# Design review: a minibinder against a pyridoxamine 5'-phosphate oxidase domain protein

The target was a bacterial pyridoxamine 5'-phosphate oxidase N-terminal domain-containing protein.

Target sequence: MPPLKPDELHAFLTTGRHILKLATLTPDGWPYIVPVWYIYDGSAFTILARPKNRWVAYIEADPRVSLCIDTVEAPYTRVLVKGRAEIVDPQWIGPWQDLAVRYLGAEAGQAYYEETKMMPRVNIRIAPQEVTTWGGGGWHPRYRS

Starting binder: MSLLKIAIKIITELIDYDPDIDEEFFVTQILSMIASGDFDNYEDFVEYVEKYFSKDSDFLKRYR

Backbone model:
Amino acid sequence: MPPLKPDELHAFLTTGRHILKLATLTPDGWPYIVPVWYIYDGSAFTILARPKNRWVAYIEADPRVSLCIDTVEAPYTRVLVKGRAEIVDPQWIGPWQDLAVRYLGAEAGQAYYEETKMMPRVNIRIAPQEVTTWGGGGWHPRYRS
Amino acid sequence: MSLLKIAIKIITELIDYDPDIDEEFFVTQILSMIASGDFDNYEDFVEYVEKYFSKDSDFLKRYR
């Protein structure tokens, strides 16, 4: 299967409700993987965590991460990313509303945002250092949506 | 929607209390089930959450 072209990659990462699997390193070197929501802006991924998520401390101790974003059913598409996670000054309110609406839909997402908008969040930015893609049916014009 | 609002409050309290809950999966699962009509009432919802998502019996007592 060919890699995704830049437009196909951008479309895959910015449409739908794909779950990002974030791989981190524990203090003793074991992989620790969590499923998260994300926003991709064309340059980087933004993830909003809760300060109490145990893996936030893992990122603070070792910023090396891997990402996997993929489809649940065939035709499969998957994007692998290697990068470093950076905890940035909070812009959490803006991205949080967009994330909630994207993944939960307009009504439920807005309601969840309104109830949670004052909760503390950790804003995590991951700029890709390496990207490896594989598209099940996206390379053929008949299977592009 | 009364059940939706109550569910969101319980979700936010649970994720704040238990750092091991994956918020994204938990909120998506619960709100999807509510949208599908999987719970007839508040008590059915609380019973479900207690059975599958909470090991802290004291935490949910205020909702019973």
């Amino acid at each position: 299967m060919p890699p995704l072209k830049p437009d196909e990659l951008h479309a895959f990462l910015t449409t739908g409700r794909h779950i990002l699997k974030l791989a981190t390193l524990t203090p003793d070197g074991w992989p620790y993987i969590v499923p998260v929501w994300y926003i991709y802006d064309g340059s980087a991924f933004t993830i909003l965590a809760r300060p109490k998520n145990r893996w936030v401390a893992y990122i603070e101790a070792d910023p090396r991460v891997s990402l996997c974003i993929d489809t649940v059913e065939a035709p499969y598409t998957r994007v692998l990313v290697k990068g470093r996670a950076e905890i940035v000054d909070p812009q959490w309110i803006g991205p949080w509303q967009d994330l909630a609406v994207r993944y939960l839909g307009a009504e439920a997402g807005q309601a969840y945002y309104e109830e949670t908008k004052m909760m503390p969040r950790v804003n995590i930015r991951i700029a890709p250092q390496e990207v490896t893609t594989w598209g099940g049916g996206g390379w053929h014009p008949r299977y592009r949506s | 929607m009364s059940l939706l609002k109550i569910a969101i409050k319980i979700i936010t309290e649970l994720i704040d209390y238990d750092p091991d809950i994956d918020e994204e999966f938990f909120v998506t699962q619960i709100l999807s089930m509510i949208a599908s009509g999987d719970f007839d009432n508040y008590e059915d919802f609380v019973e479900y959450v207690e059975k599958y998502f909470s090991k802290d019996s004291d935490f949910l007592k205020r909702y019973r």

All structures and outcomes below were computed, and remain plausible predictions untested by experiment.

## 1. Mutant P19D/E24Q

In the starting binder, the first reference, loop residue P19 rested against target K52, and E24 in helix 2 against target V36 and W37. What P19D/E24Q produced was tighter predicted binding, and it became the reference.

D19 added a salt bridge to target K52. Q24 hydrogen-bonded to the target backbone at W37 and L48 and lay against W37 and W96. A neutral amide, able to donate hydrogen bonds, probably suited this aromatic site better than a carboxylate, though neither edit was tested alone.

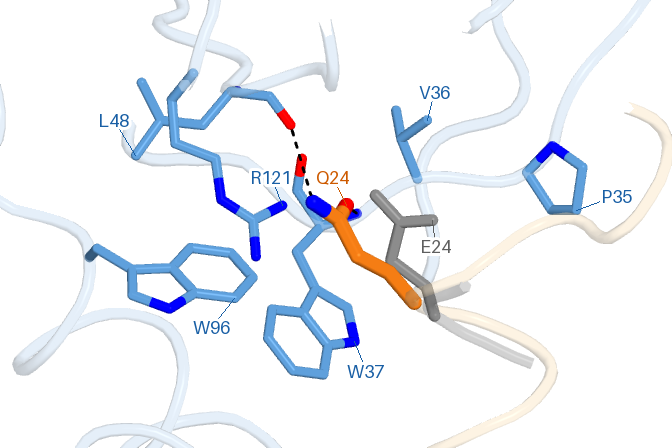
E24Q, with the old side chain gray, the new one orange, and target residues including W37, L48 and W96 blue. Here and below, any dashes link polar atoms that lie close in one sampled model; a bond that most other predictions lack is treated as absent in the text.

## 2. Mutant D19N/E23D

Binder D19 paired with target K52, while E23 in helix 2 touched target W96, hydrogen-bonded to Y112 and formed a salt bridge with R121. Modeling suggested that, upon D19N/E23D, the binder lost affinity, so the edits were dropped.

N19 lost the salt bridge but gained a backbone hydrogen bond to target N53. D23 exchanged its former partners for target R50, probably because aspartate was too short to reach them.

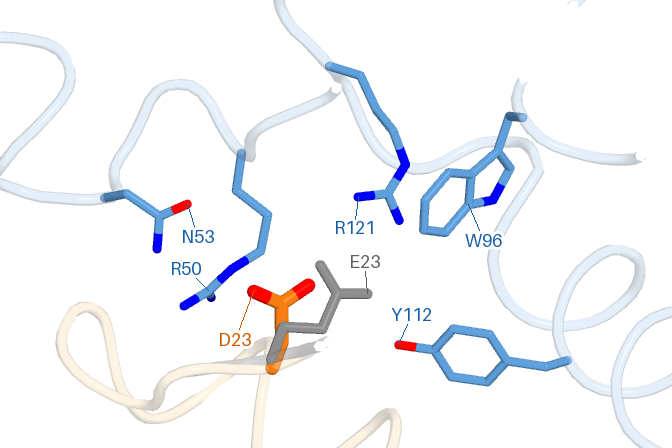
E23D with target R50, W96, Y112 and R121.

## 3. Mutant L4M/E23Y

Binder L4 in helix 1 lay against target E107 and A108, and E23 engaged target W96, Y112 and R121. As a variant of the reference, L4M/E23Y was predicted to be a far weaker binder and was set aside.

No reliable pose emerged. Replacing a charge-paired glutamate with a bulky, neutral ring was the likelier cause.

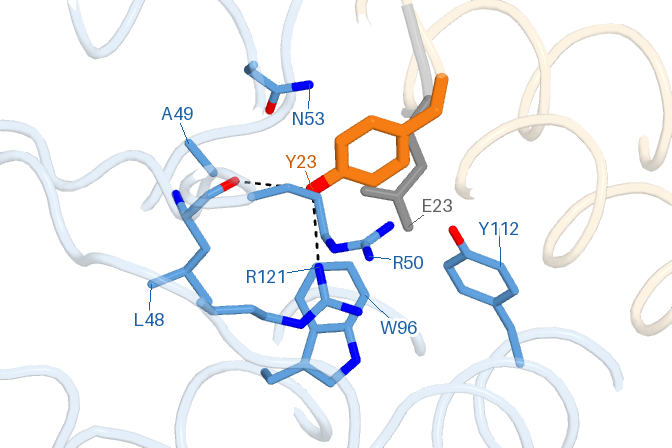
E23Y with target R50, W96, Y112 and R121.

## 4. Mutant D19G/D22G

In the binder loop, D19 paired with target K52 and D22 touched target P35. D19G/D22G hurt predicted binding badly and was not kept.

G19 made backbone hydrogen bonds to target R50 and N53 but lost K52, and G22 held no stable contact. The glycines may also have made the loop more flexible and costlier to order.

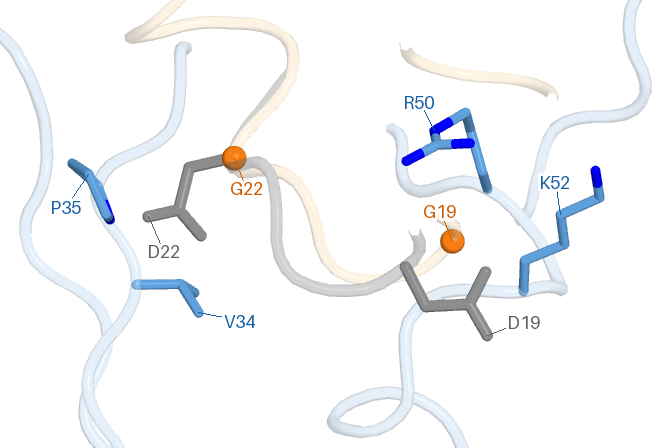
D19G/D22G with target P35, R50 and K52.

## 5. Mutant I11Y/Q24M

Binder I11 in helix 1 only grazed target Y112, whereas Q24 bonded to the target backbone at W37 and L48. In short, the prediction for I11Y/Q24M was far worse, and the reference stood.

The binder could not be placed with confidence. Methionine lacked the amide needed for those side-chain hydrogen bonds, a plausible cause, although Y11 might also have crowded the interface.

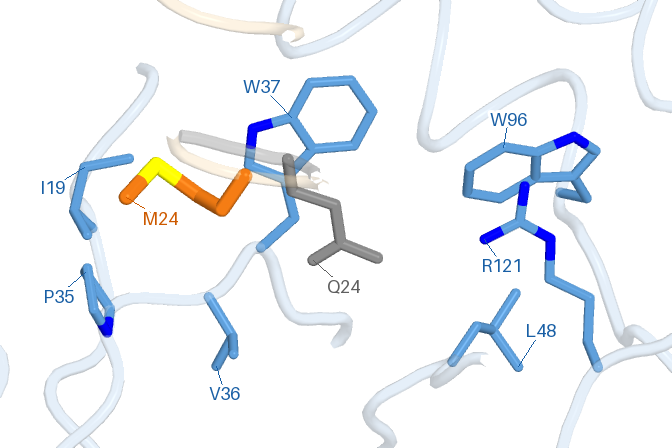
Q24M with target W37, L48 and W96.

## 6. Mutant K9A/I15T/F25Q

In binder helix 1, K9 paired with target E115 and I15 contacted target R50, K52 and M119. In helix 2, F25 covered target P35. K9A/I15T/F25Q produced weaker predicted binding and was discarded.

A9 lost the salt bridge, T15 hydrogen-bonded to target R50, and Q25 touched target I19 and P35. These polar replacements apparently failed to make up for the lost charge pair and nonpolar surface.

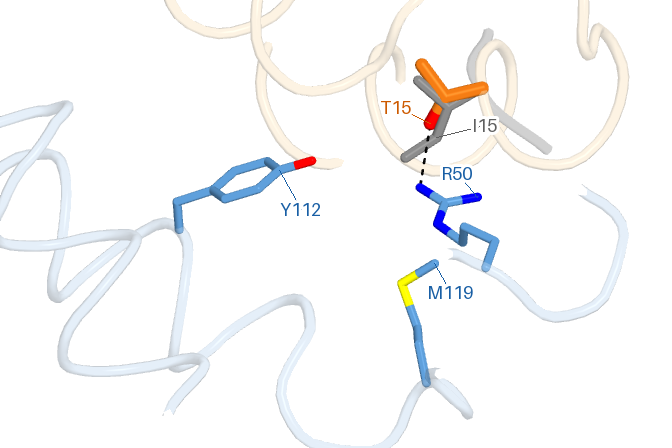
I15T with target R50, Y112 and M119.

## 7. Mutant I15V/F25Y/L31M

Binder I15 contacted target R50, K52 and M119, F25 met target P35, and L31 in helix 2 met target L104. Modeling suggested that the binder gained affinity with I15V/F25Y/L31M, which became the reference.

V15 retained only target R50, but Y25 added target I19 and M31 added target A108. Binder I11 and E23 also settled against target Y112. Broader hydrophobic coverage probably helped, though no single edit could be credited.

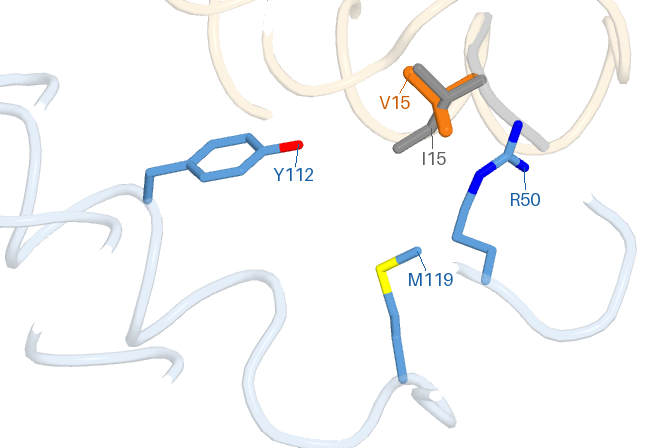
I15V with target R50, Y112 and M119.

## 8. Mutant D19S/D22R/V27A

Binder D19 paired with target K52, D22 touched target P35, and V27 in helix 2 sat among target W37, L104 and Y112. Relative to the reference, D19S/D22R/V27A was a far weaker predicted binder and was dropped.

Its pose was uncertain. The loop had become less acidic beside a basic target patch, and alanine probably underfilled the hydrophobic site. Either could have contributed.

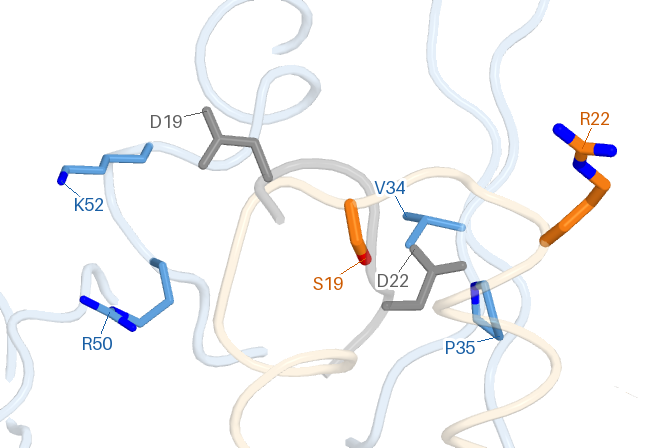
D19S/D22R with target P35, R50 and K52.

## 9. Mutant I11W/D20W/D22Y

Binder I11 touched target Y112, loop residue D20 formed a salt bridge with target R54, and D22 met target P35. As for I11W/D20W/D22Y, it hurt predicted binding and was not retained.

W11 hydrogen-bonded to target Y112, and Y22 to target Y32 while lying on V34 and P35. However, W20 found no lasting partner, and binder L4 and K9 lost their contacts. The large rings may have shifted helix 1 at a cost exceeding their gains.

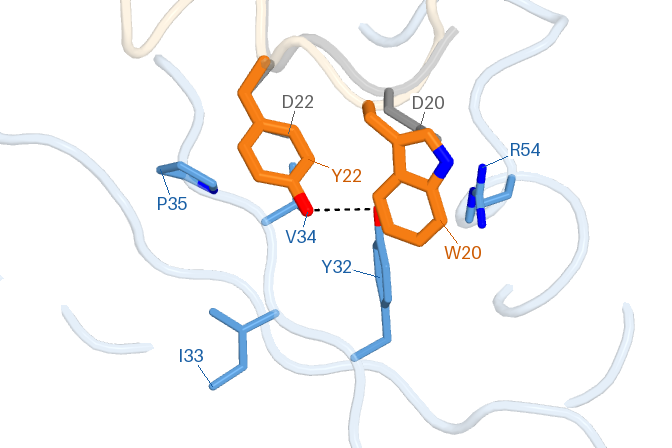
D20W/D22Y with target Y32, V34, P35 and R54.

## 10. Mutant A35Q/F53Y

Neither binder A35 in helix 2 nor F53 in helix 3 consistently touched the target. In a word, the predicted effect of A35Q/F53Y was neutral, and the reference stayed.

Q35 merely brushed target L104 and A108, and Y53 remained unengaged. Both were probably too peripheral to matter.

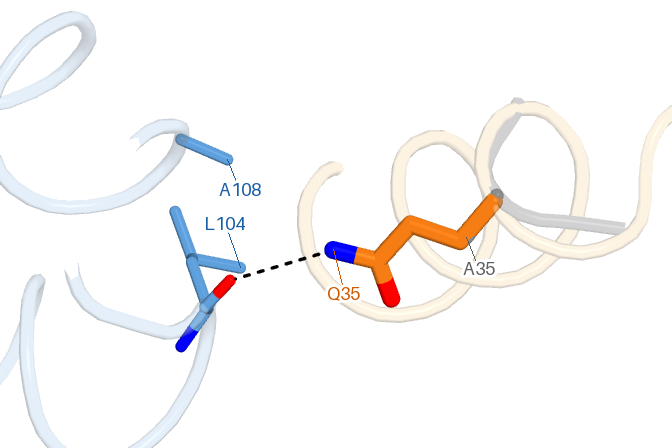
A35Q with target L104 and A108.

## 11. Mutant L4V/E23D/V27I

Binder L4 met target E107 and A108, E23 engaged target W96, Y112 and R121, and V27 touched target W37, L104 and Y112. What L4V/E23D/V27I produced was weaker computed binding, so it was set aside.

V4 kept only target A108, while I27 preserved valine's partners. D23 again switched to target R50, as in mutant 2, strengthening the inference that glutamate's length mattered.

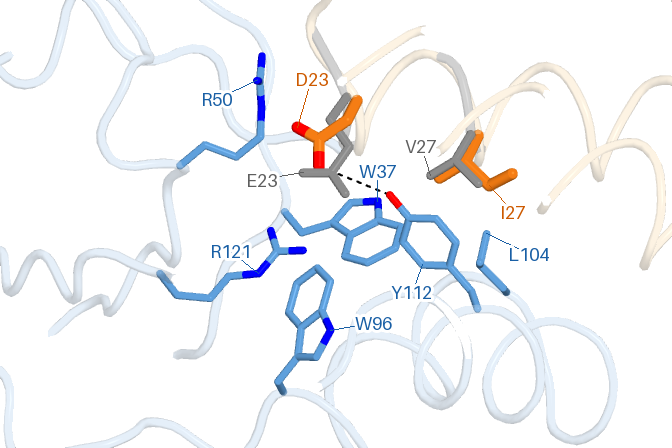
E23D/V27I with target W37, R50, L104, Y112 and R121.

## 12. Mutant E23Y/Q24M/Y25R

Binder E23 bonded to target Y112 and R121, Q24 bonded to target W37 and L48, and Y25 covered target I19 and P35. Modeling suggested a large loss of affinity upon E23Y/Q24M/Y25R, and the reference was kept.

No dependable pose was found. The edits probably dismantled the polar network of helix 2 while placing a charge on a nonpolar patch.

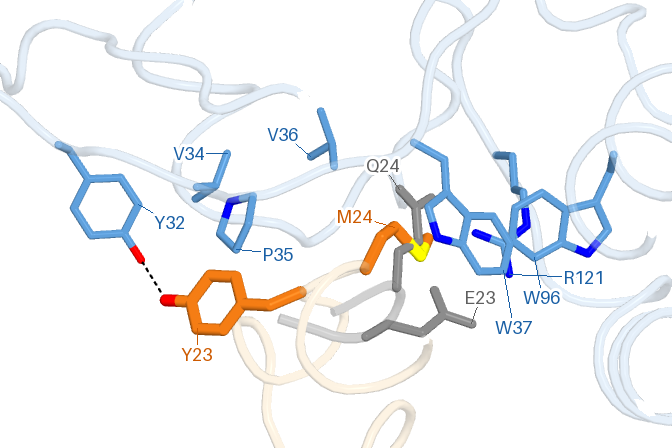
E23Y/Q24M with target P35, W37, W96 and R121.

## 13. Mutant D20S/Q24K

Binder D20 paired with target R54, and Q24 bonded to the target backbone beside W37 and W96. As a variant of the reference, D20S/Q24K was expected to bind far more weakly and was discarded.

The binding geometry was unresolved. Lysine, unable to mimic the amide and carrying positive charge toward target R121, was the main suspect, though D20 was lost too.

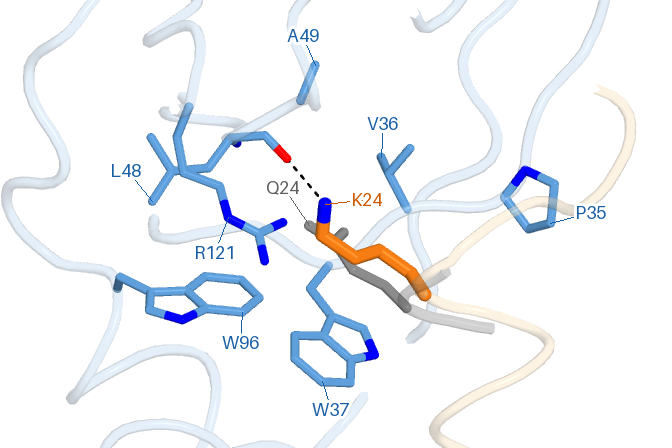
Q24K with target W37, L48, W96 and R121.

## 14. Mutant K9E/D19P/E23Y

Binder K9, D19 and E23 formed salt bridges with target E115, K52 and R121, respectively. K9E/D19P/E23Y hurt predicted binding severely and was not carried forward.

E9 scarcely reached the like-charged target E115, P19 contacted target K52 and N53, and Y23 leaned on target R50. The missing salt bridges probably explained the decline, which matched the other mutants containing E23Y.

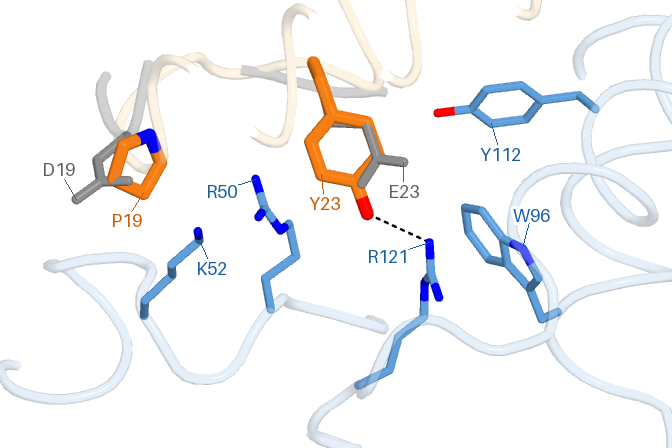
D19P/E23Y with target R50, K52, Y112 and R121.

## 15. Mutant L4M/I8V/D20F

Binder L4 touched target E107 and A108, I8 in helix 1 touched target A111, Y112 and E115, and D20 paired with target R54. Summed up in a word, the prediction for L4M/I8V/D20F was neutral, leaving the reference in place.

M4 kept target A108, V8 kept isoleucine's partners, and F20 lay against target R54, perhaps offsetting the lost salt bridge. This tolerance pointed toward E23Y as the problem in mutant 3.

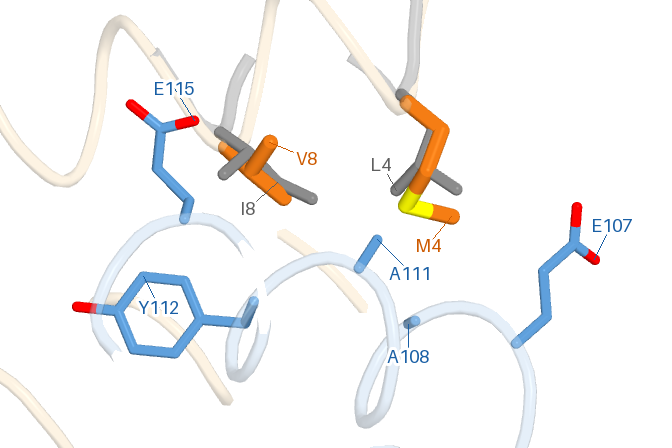
L4M/I8V with target A108, A111, Y112 and E115.

## 16. Mutant L4R/K5Q

Binder L4 rested on target E107 and A108, while its neighbor K5 had no stable partner. L4R/K5Q produced essentially unaltered predicted binding and was not adopted.

R4 formed a salt bridge with target E107 and still touched A108, while Q5 stayed free. A charge pair at the interface edge probably gained little in competition with water.

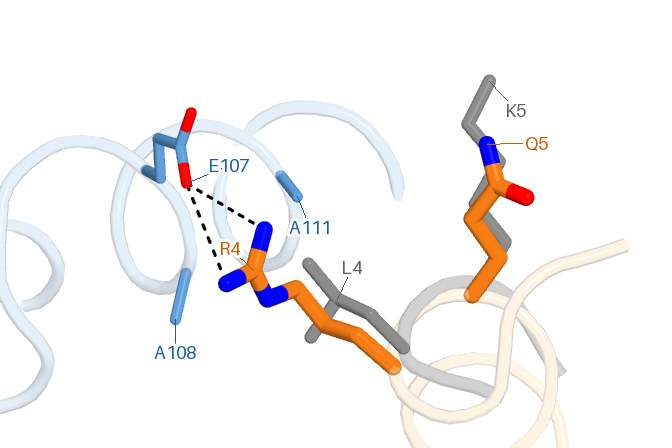
L4R/K5Q with target E107, A108 and A111.

## The final design and what the target wants

The best predicted design was mutant 7, carrying I15V/P19D/E24Q/F25Y/L31M relative to the start, and its interface was modeled with confidence.

Final binder: MSLLKIAIKIITELVDYDDDIDEQYFVTQIMSMIASGDFDNYEDFVEYVEKYFSKDSDFLKRYR

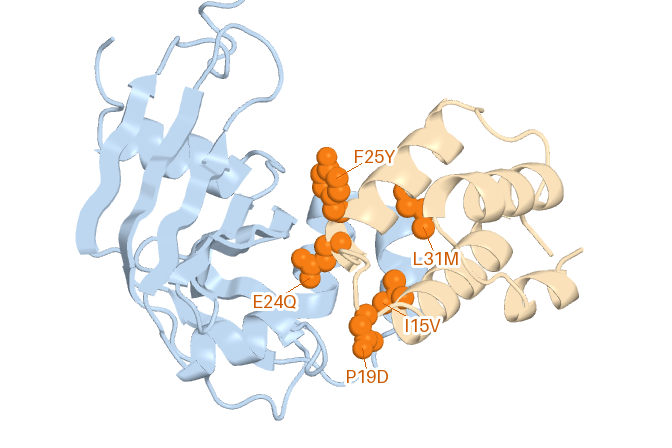
The final complex, with the target pale blue, the binder pale orange and the side chains of I15V/P19D/E24Q/F25Y/L31M as orange spheres.

The predictions favored an interface centered on binder helix 2, although edits always came in groups, so individual preferences remained inferences. Glutamate at 23 reached target Y112 and R121, and glutamine at 24 bonded to the target backbone at W37 and L48. Around them, the favored set was an aromatic at 25 over target I19 and P35, valine at 27 against target W37, L104 and Y112, and methionine at 31 on target L104 and A108.

The predictions also favored an acidic binder loop, notably D19 facing target K52, along with aliphatic residues at 8, 11 and 15 and lysine at 9 opposite target E115. Binder positions 4, 5, 8, 20, 35 and 53 tolerated some substitutions without benefit. The modeled results argued against shortening E23 or making it aromatic, putting methionine or lysine at 24, and replacing several loop aspartates at once.